# Mutating a minibinder against a DUF6879 protein

The starting design is a 64-residue minibinder that rests a loop, a helix and neighbouring strands against a DUF6879 domain-containing protein from Streptomycetaceae. All structures and binding effects here are computed; none is measured.

Target: MNISPAEFEKLFSTFRREAFRLETLDDYSGSSDAEMIRAFLAGEPQPDNYNQEWSDEVRENIDAGKRMYRVHIISRPMTDYLRFELGWGYQKNAKAGEEFFILDTTNQPNPLEGVPDFWMFDESSVVSMNYAEGGKFLGAESHISPAEWLERRDVALSRAVPFADWWEQYGEV

Starting design: MKKRVSVPFKFPSSNPLDFPIVFKRIVKEASEKYGVEDVEEWFLENLEYEGGTWYVELVKEEEE

The predicted pose of the binder on its target:
């Protein structure tokens, strides 16, 4: 069922324990700030307020004892977009307490092929995110039963490694 | 009949729809500046980025 921005925001503002996100694309530039991507690729310094609103939201939730965590399914070599997202965005968000994990599919089959991006709140409220190729956001759908999405989360986590460990090995930008 | 509103905003993140709080900001701008009421009845139809500004097209189904 299609979900409105207001309904989606309500789920995010009312979760009590945890928020999980699966990210499945190597390129979200179709829904991203093209000027920030250009600045990153040009070697310009990251703005002091980059991603600050999200970082503040993360910190507030973490200070309240909640968990926010993501698995990103990627393949190497990294796209320019991934270099940007992981090099700027993940670094800043991790300092606020968001946990990031990488499921690297370069040398293994993708165990979640065909699964869309999704958010899951409190292991019960699920919103899938629809993207076109190239990362243009097309809309979101809520799901009544969390059961298959819980399995997908568990598979993703079982195959993923902490971002910091992954970045230490592969994160040349 | 569908009603449409285009809402411009500046999003301080690399992926504006990857972070759920963007929807809070979209809803707030739509209601405060563009006359959107009954915000839960409005759905995202399109998202465009141009010149440092996001443009979000919201749509509501109405019988007329």
């Amino acid at each position: 069922m299609n979900i409105s921005p207001a309904e989606f925001e309500k789920l995010f503002s009312t979760f009590r324990r945890e928020a999980f996100r699966l990210e499945t694309l190597d390129d979200y530039s179709g829904s991203s700030d093209a000027e920030m991507i250009r600045a990153f690729l040009a070697g310009e310094p990251q703005p002091d307020n980059y991603n600050q609103e999200w970082s503040d939201e993360v910190r507030e939730n973490i200070d309240a004892g909640k968990r926010m965590y993501r698995v990103h399914i990627i393949s190497r070599p990294m796209t320019d977009y991934l270099r940007f997202e992981l090099g700027w965005g993940y670094q800043k968000n991790a300092k606020a307490g968001e946990e990031f994990f990488i499921l690297d599919t370069t040398n293994q089959p993708n165990p979640l092929e065909g699964v869309p991006d999704f958010w899951m709140f409190d292991e019960s409220s699920v919103v899938s995110m629809n993207y076109a190729e190239g990362g243009k956001f097309l809309g979101a759908e809520s799901h009544i039963s969390p059961a298959e999405w819980l399995e997908r989360r568990d598979v993703a986590l079982s195959r993923a490694v902490p971002f910091a460990d992954w970045w230490e090995q592969y994160g040349e930008v | 009949m569908k009603k449409r509103v285009s809402v411009p905003f500046k999003f301080p993140s690399s992926n504006p729809l990857d972070f759920p709080i963007v929807f809070k900001r979209i809803v707030k701008e739509a209601s405060e500046k563009y006359g959107v009421e009954d915000v839960e009845e409005w759905f995202l139809e399109n998202l465009e980025y141009e010149g440092g500004t996001w443009y979000v097209e919201l749509v509501k189904e109405e019988e007329e």

On the binder's helix, Pro20, Ile21 and Phe23 cover an aromatic patch that includes target Phe8, Phe12 and Trp54. The preceding loop reaches target Ser32 and Asn51, while binder Leu44 meets target Phe137. Each mutant is compared with the template, the best design so far.

## The helix and its flanking loop and strands

Mutant 1 combines F19E, F43L and L47M, mutations predicted to compromise affinity severely. In the template, Phe19 lies against target Trp54, and Phe43 against target Asn2, Ile3 and Ser4; Leu47 only grazes the surface. Losing two rings may be costly, but the mutant cannot be placed reliably enough to tell.

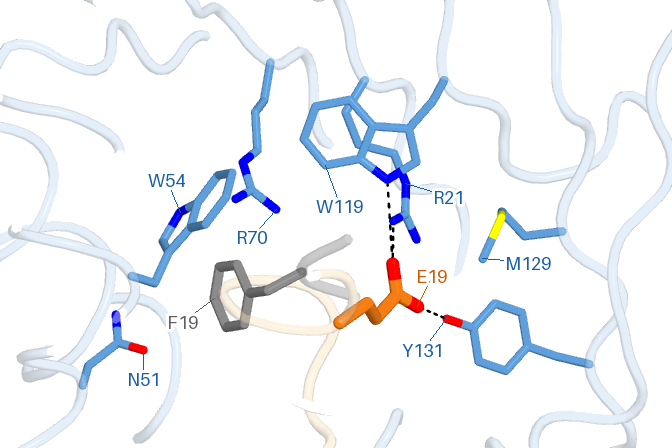
F19E near target Trp54, Arg70 and Trp119, with the old side chain gray, the new one orange and target residues blue. Here and below, any dashes link polar atoms that lie close in one sampled model; only those that persist from model to model count as bonds in the text.

With W54D and L58V in place, mutant 2 is expected to engage the target far worse than the template. Both sit in the third strand, where binder Trp54 covered target Ser31 and Ser32 and Leu58 brushed target Pro5. No dependable complex emerges to show what replaces these contacts.

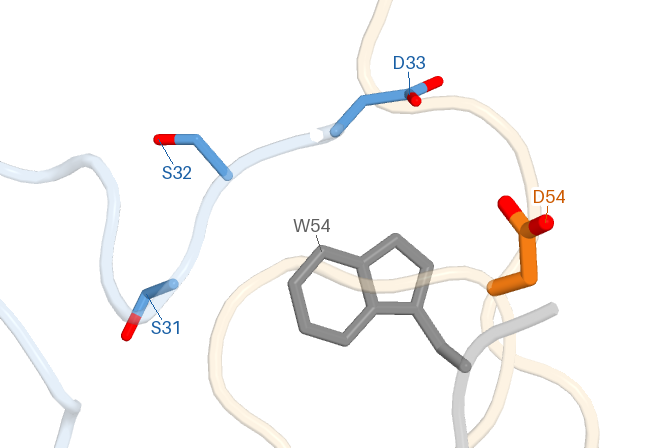
W54D overlaid on the template's pose, beside target Ser31, Ser32 and Asp33.

Introduced into the template, F23I and N46P produce a predicted loss in binding for mutant 3. In the helix, Ile23 keeps target Pro5 but trades Phe8 and Phe137 for Glu9 and Phe12. Binder Pro46 touches target Leu138, giving up asparagine's hydrogen bond to target Lys136. A branched residue in a helix or a proline in a strand could each strain the backbone.

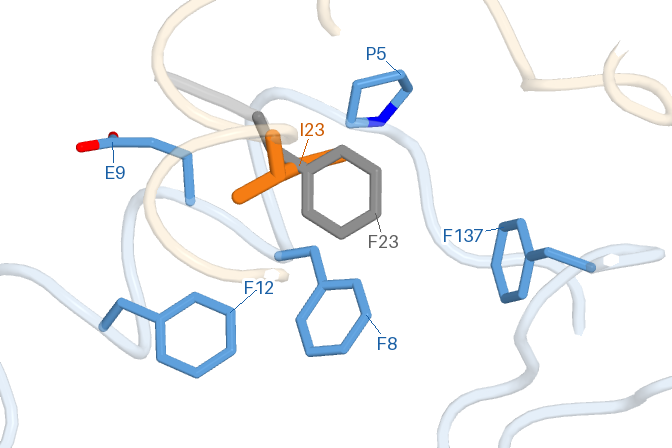
F23I among target Pro5, Phe8, Phe12 and Phe137.

Once L44R and W54Y are made in mutant 4, the binder is modelled as binding far more loosely. Its position becomes uncertain. Arginine puts a charge where Leu44 met the nonpolar ring of target Phe137, a plausible penalty, though replacing binder Trp54 may matter as much.

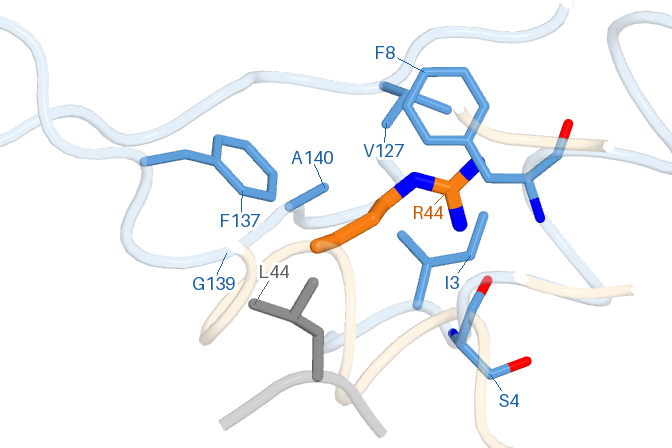
L44R overlaid on the template's pose, near target Phe8, Val127 and Phe137.

The P16Y and Y49R mutations of mutant 5 leave predicted affinity about unchanged. Where the loop's Pro16 skimmed the target, Tyr16 hydrogen-bonds to target Glu23 and Arg70 and lies against Asn51 and Glu85. Binder position 49 exchanges a hydrogen bond with target Asp33 for one with the Ser32 backbone. Gains and losses may cancel, and the template stays.

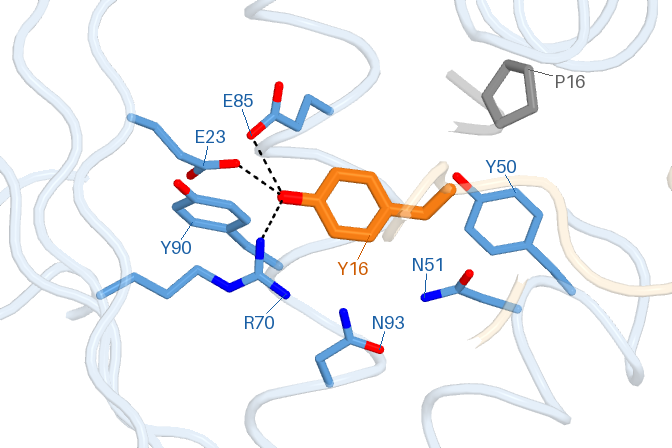
P16Y near target Glu23, Arg70 and Glu85, with the old binder overlaid on the new pose.

With L44Y and W54E, mutant 6 is predicted to engage the target much worse than the template. The strand residues that met target Phe137, Ser31 and Ser32 both become more polar. Without a trustworthy bound structure, contacts cannot say which mutation is responsible.

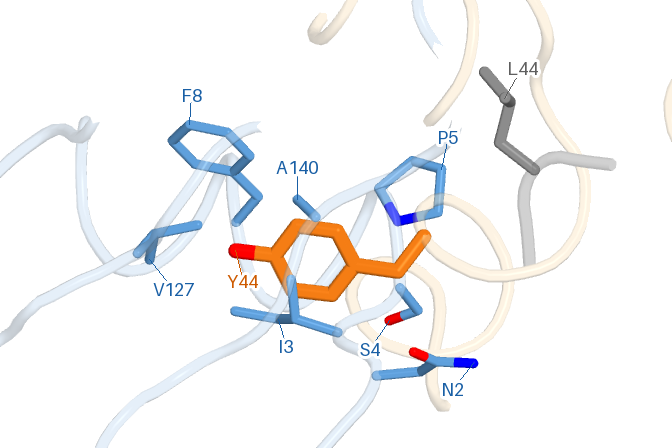
L44Y overlaid on the template's pose, near target Ile3, Phe8 and Val127.

## The loop leading into the helix

In mutant 7, P12A and P20E produce a computed loss in binding. Binder Pro20 nestled among target Phe8, Phe12, Trp54 and Trp119. Glutamate keeps only Phe12 and Trp54 and sits near target Glu9 and Glu57, which probably repel it. Binder position 12 also loses its backbone hydrogen bond to target Asn51.

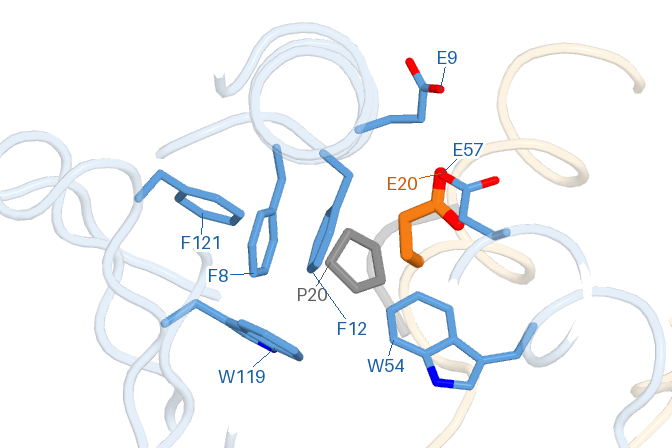
P20E among target Glu9, Phe12, Trp54 and Glu57.

Carrying S14D, D18E and I21S, mutant 8 is expected to bind more loosely. Binder Asp14 drops a hydrogen bond to target Ser32, and Glu18 moves its salt bridge from target Arg21 to Arg70. The small Ser21 retains target Glu53 but not Phe12, Trp54 or Glu57, so thinner coverage of the aromatic patch may contribute.

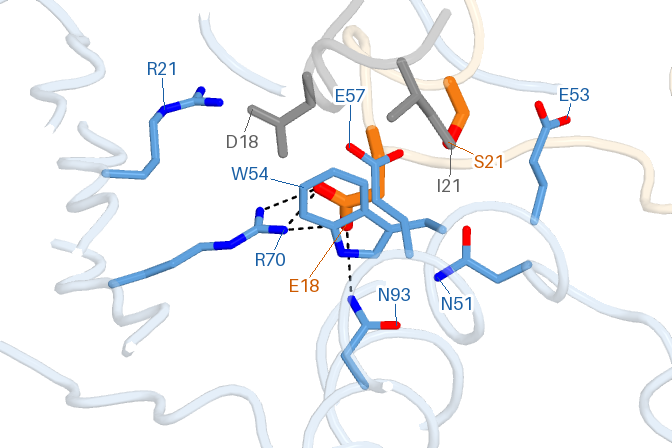
D18E and I21S with target Arg21, Glu53, Trp54 and Arg70.

The S14G and V39P mutations of mutant 9 boost predicted affinity. Contacts do not explain this: Gly14 gives up serine's contacts with target Ser32 and Phe84, and Pro39 meets target Ala6 as valine did. Glycine's flexibility or proline's rigidity may suit these loops. This mutant becomes the template.

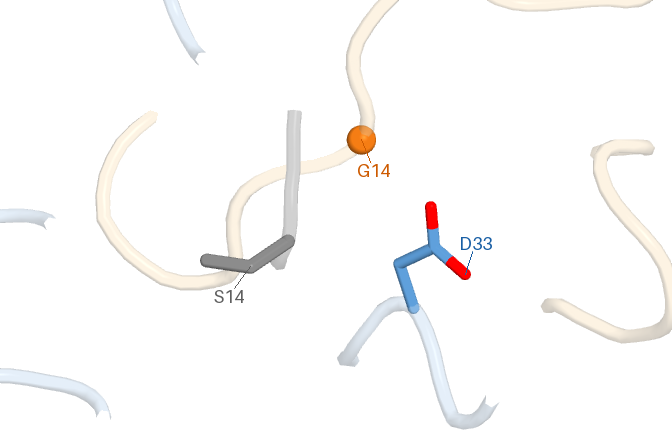
S14G beside target Asp33, with the old binder overlaid on the new pose.

Introduced into this template, P16R, F23L and L44F produce a predicted gain in binding for mutant 10. Pro16 merely rested on target Ser32; Arg16 adds salt bridges to target Glu23 and Glu85 and a hydrogen bond to Tyr81, despite the target's nearby Arg21 and Arg70. Binder Leu23 keeps target Pro5 and Phe8, leaves Phe137 and gains Glu9 and Phe12. Binder Phe44 spreads beyond target Phe137 to Leu138 and Gly139. Charge pairing and nonpolar fit could both help, and all three mutations enter the template together.

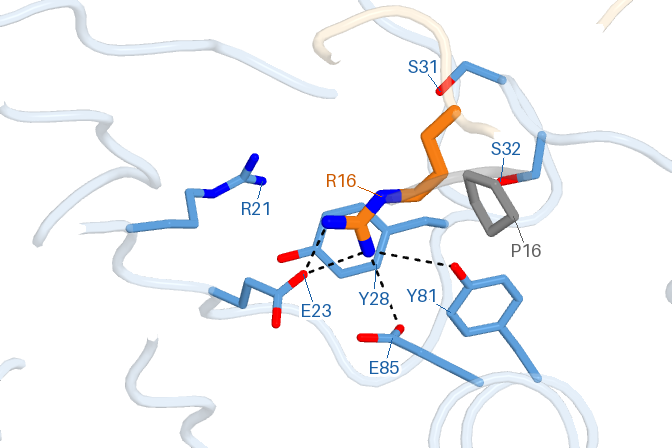
P16R with target Glu23, Tyr28, Tyr81 and Glu85.

## Aromatic side chains of the strands and loop

Once F44Y and W54S are made in mutant 11, modelled binding is far looser, with no reliable placement. Tyrosine adds a hydroxyl to the ring facing target Phe137. Binder Trp54 hardly reaches the target in this template, so any cost of replacing it may lie in the binder's own fold.

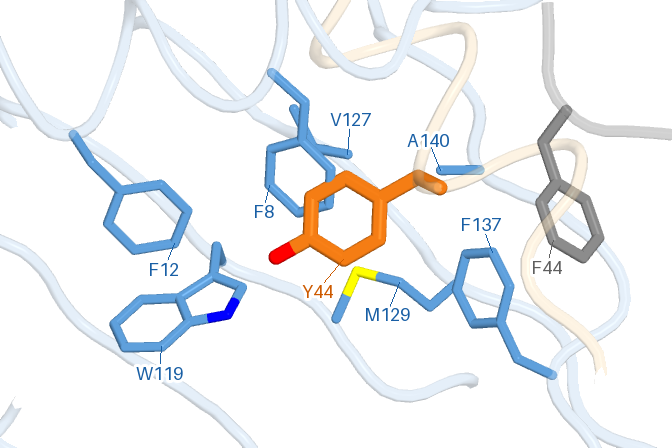
F44Y overlaid on the template's pose, near target Phe8, Met129 and Phe137.

The F19I and Y49F mutations of mutant 12 compromise predicted affinity. The template's Phe19 lies against target Trp54, Arg70 and Trp119, whereas Ile19 holds no lasting contact. Binder position 49 has no stable partner before or after, making the lost ring the likelier cause.

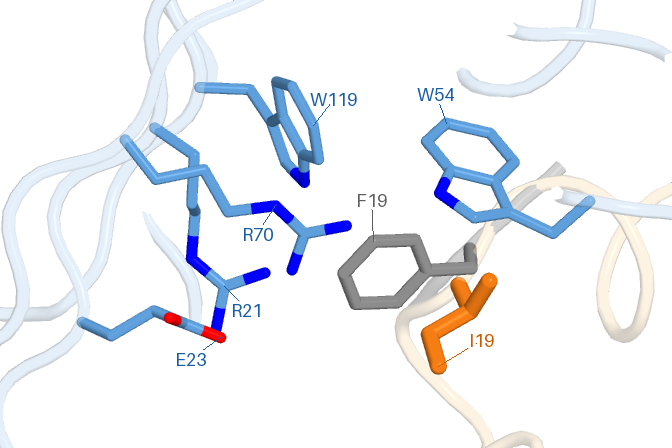
F19I near target Trp54, Arg70 and Trp119.

With F11Y, P12K and L17K in the loop, mutant 13 is computed to engage the target worse than the template. Tyr11 keeps target Asp33 but loses Ser31 and Ser32, and binder Lys12 finds no steady partner. Binder position 17 leaves target Ser31 and Phe137 for Glu85, bringing its new charge near target Arg70. The binder shifts, losing backbone hydrogen bonds to target Asp33 and Asn51.

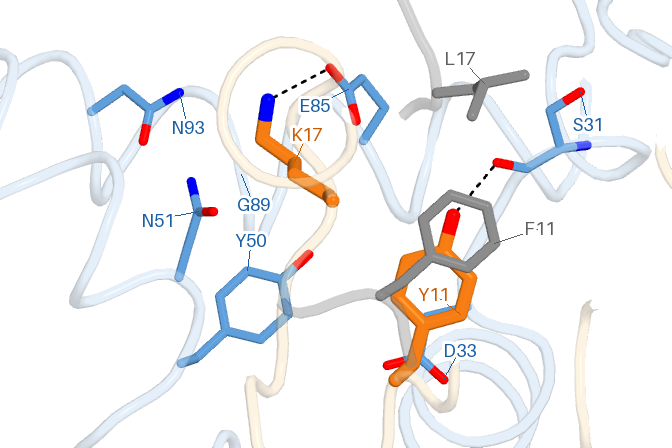
L17K and F11Y near target Ser31, Asp33 and Glu85, with the old binder overlaid on the new pose.

In mutant 14, F19I and R25K produce a loss in predicted binding. Here Ile19 reaches target Trp54 but not Arg70 or Trp119. On the helix, Lys25 preserves arginine's charge yet loses the salt bridge to target Glu53, perhaps through shorter reach.

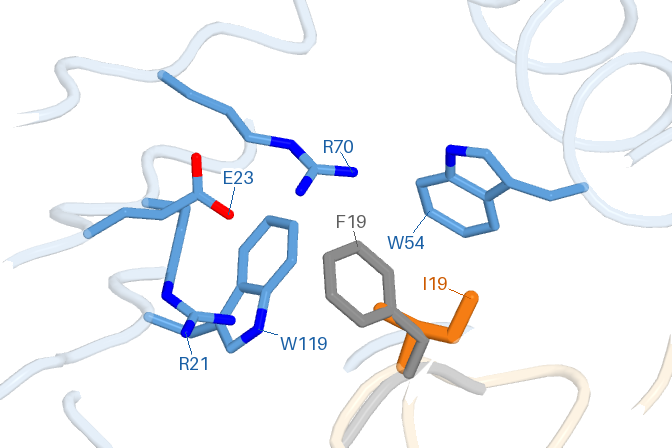
F19I with target Arg21, Trp54, Arg70 and Trp119.

## The loop's backbone and polar partners

Given P12E and N15A, mutant 15 is expected to bind more loosely. Ala15 keeps the backbone hydrogen bond to target Asp33 but cannot reproduce asparagine's bond to target Asn51. Binder Glu12, like the proline before it, only skims target Asp33. Elsewhere, binder Arg16 loses its bond to target Tyr81.

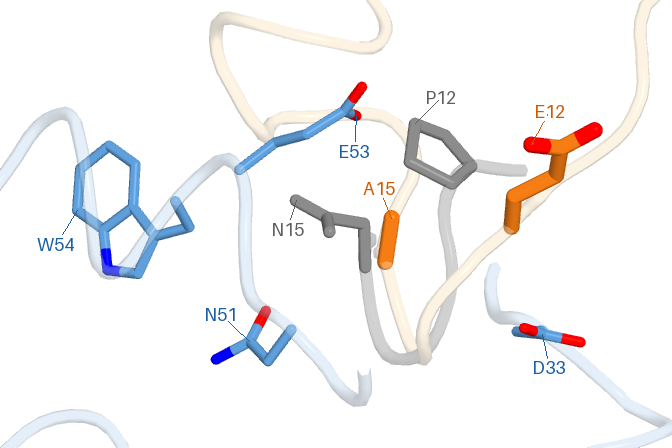
N15A and P12E beside target Asp33, Asn51 and Glu53.

The N15F, F19Y and F44L mutations of mutant 16 lower computed affinity. Phe15 replaces the hydrogen bond to target Asn51 with packing against Asn51, Glu53 and Trp54. Binder Tyr19 hydrogen-bonds to target Arg70 but leaves Trp119, while binder Leu44 keeps phenylalanine's partners. The helix also loses contacts, suggesting that a bulkier loop disturbs its seating.

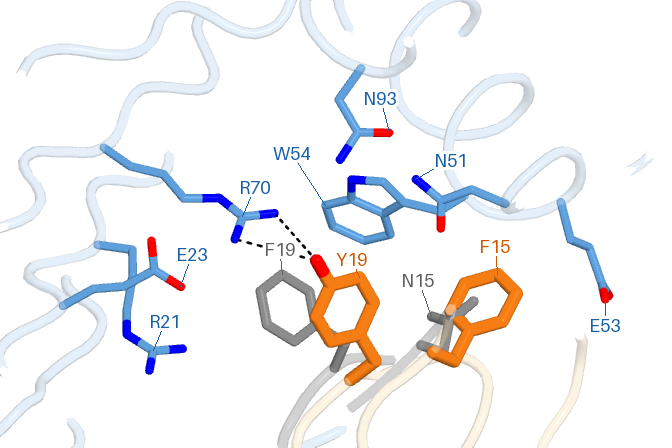
N15F and F19Y with target Asn51, Trp54 and Arg70.

With F11M, F19N and P39E in place, mutant 17 is predicted to engage the target about as well as the template, which is retained. Met11 keeps target Ser32 and Asp33, binder Asn19 keeps only target Trp54, and binder Glu39 just brushes target Ala6. Binder Pro20 moves onto target Phe8 and Trp119, which may offset the lost rings.

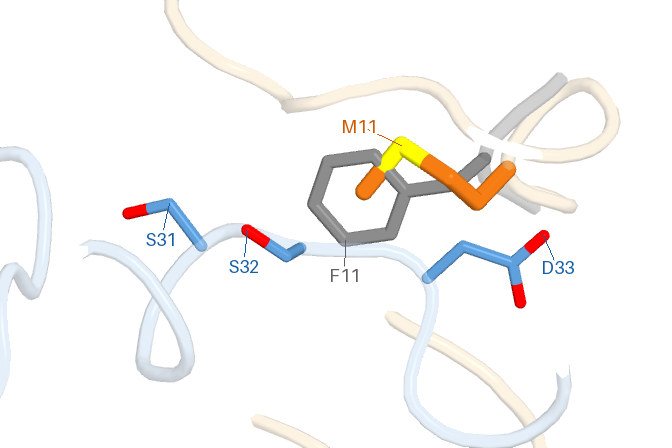
F11M beside target Ser31, Ser32 and Asp33.

Introduced into the template, R16P, D18A and F44L produce no net change in modelled binding, and mutant 18 is not carried forward. The salt bridges to target Arg21, Glu23 and Glu85 vanish, although binder Pro16 still meets target Tyr28, Ser32 and Tyr81. Binder Leu44 holds only target Phe137. New hydrogen bonds from the binder's Leu17 backbone to target Trp54 and Arg70 may compensate.

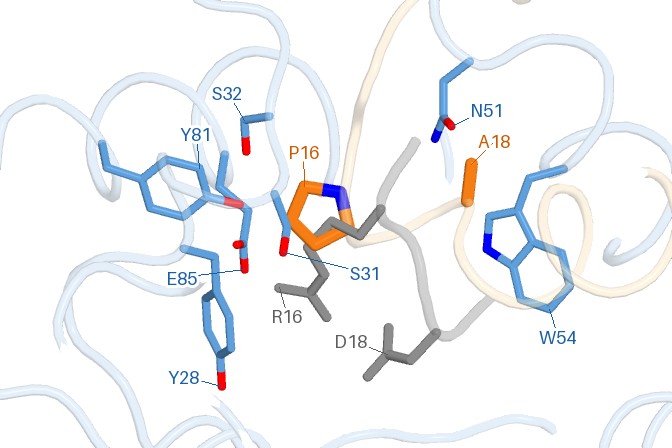
R16P and D18A with target Tyr28, Ser32, Trp54 and Tyr81.

## The whole interface

The best design is mutant 10, which carries S14G, P16R, F23L, V39P and L44F. Its complex is confidently modelled, and it is predicted to bind far better than the starting design.

Final design: MKKRVSVPFKFPSGNRLDFPIVLKRIVKEASEKYGVEDPEEWFFENLEYEGGTWYVELVKEEEE

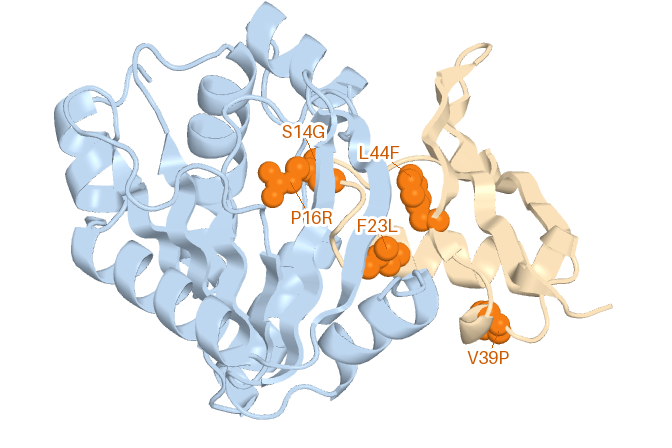
The final complex, with the target pale blue, the binder pale orange and side chains that differ from the start as orange spheres.

The predictions favor nonpolar helix residues at binder positions 20, 21 and 23 over the target's aromatic patch, and phenylalanine or leucine at 44 against target Phe137. They also favor a loop whose backbone bonds to target Ser31, Asp33 and Asn51, with Asn15 and Leu17 retained in the binder. Gly14 and Pro39 are supported as a pair. Binder Arg16 suits target Glu23 and Glu85, and binder Phe19 suits target Trp54 and Trp119, although proline at 16 and asparagine at 19 are each tolerated alongside other mutations.

What to avoid is inferred from combined mutations. Every mutant replacing binder Trp54 fares far worse, so keeping it is prudent despite its slight contact. The predictions also disfavor designs with acid at 19 or 20, isoleucine at 19, lysine at 17, serine at 21, or arginine or tyrosine at 44.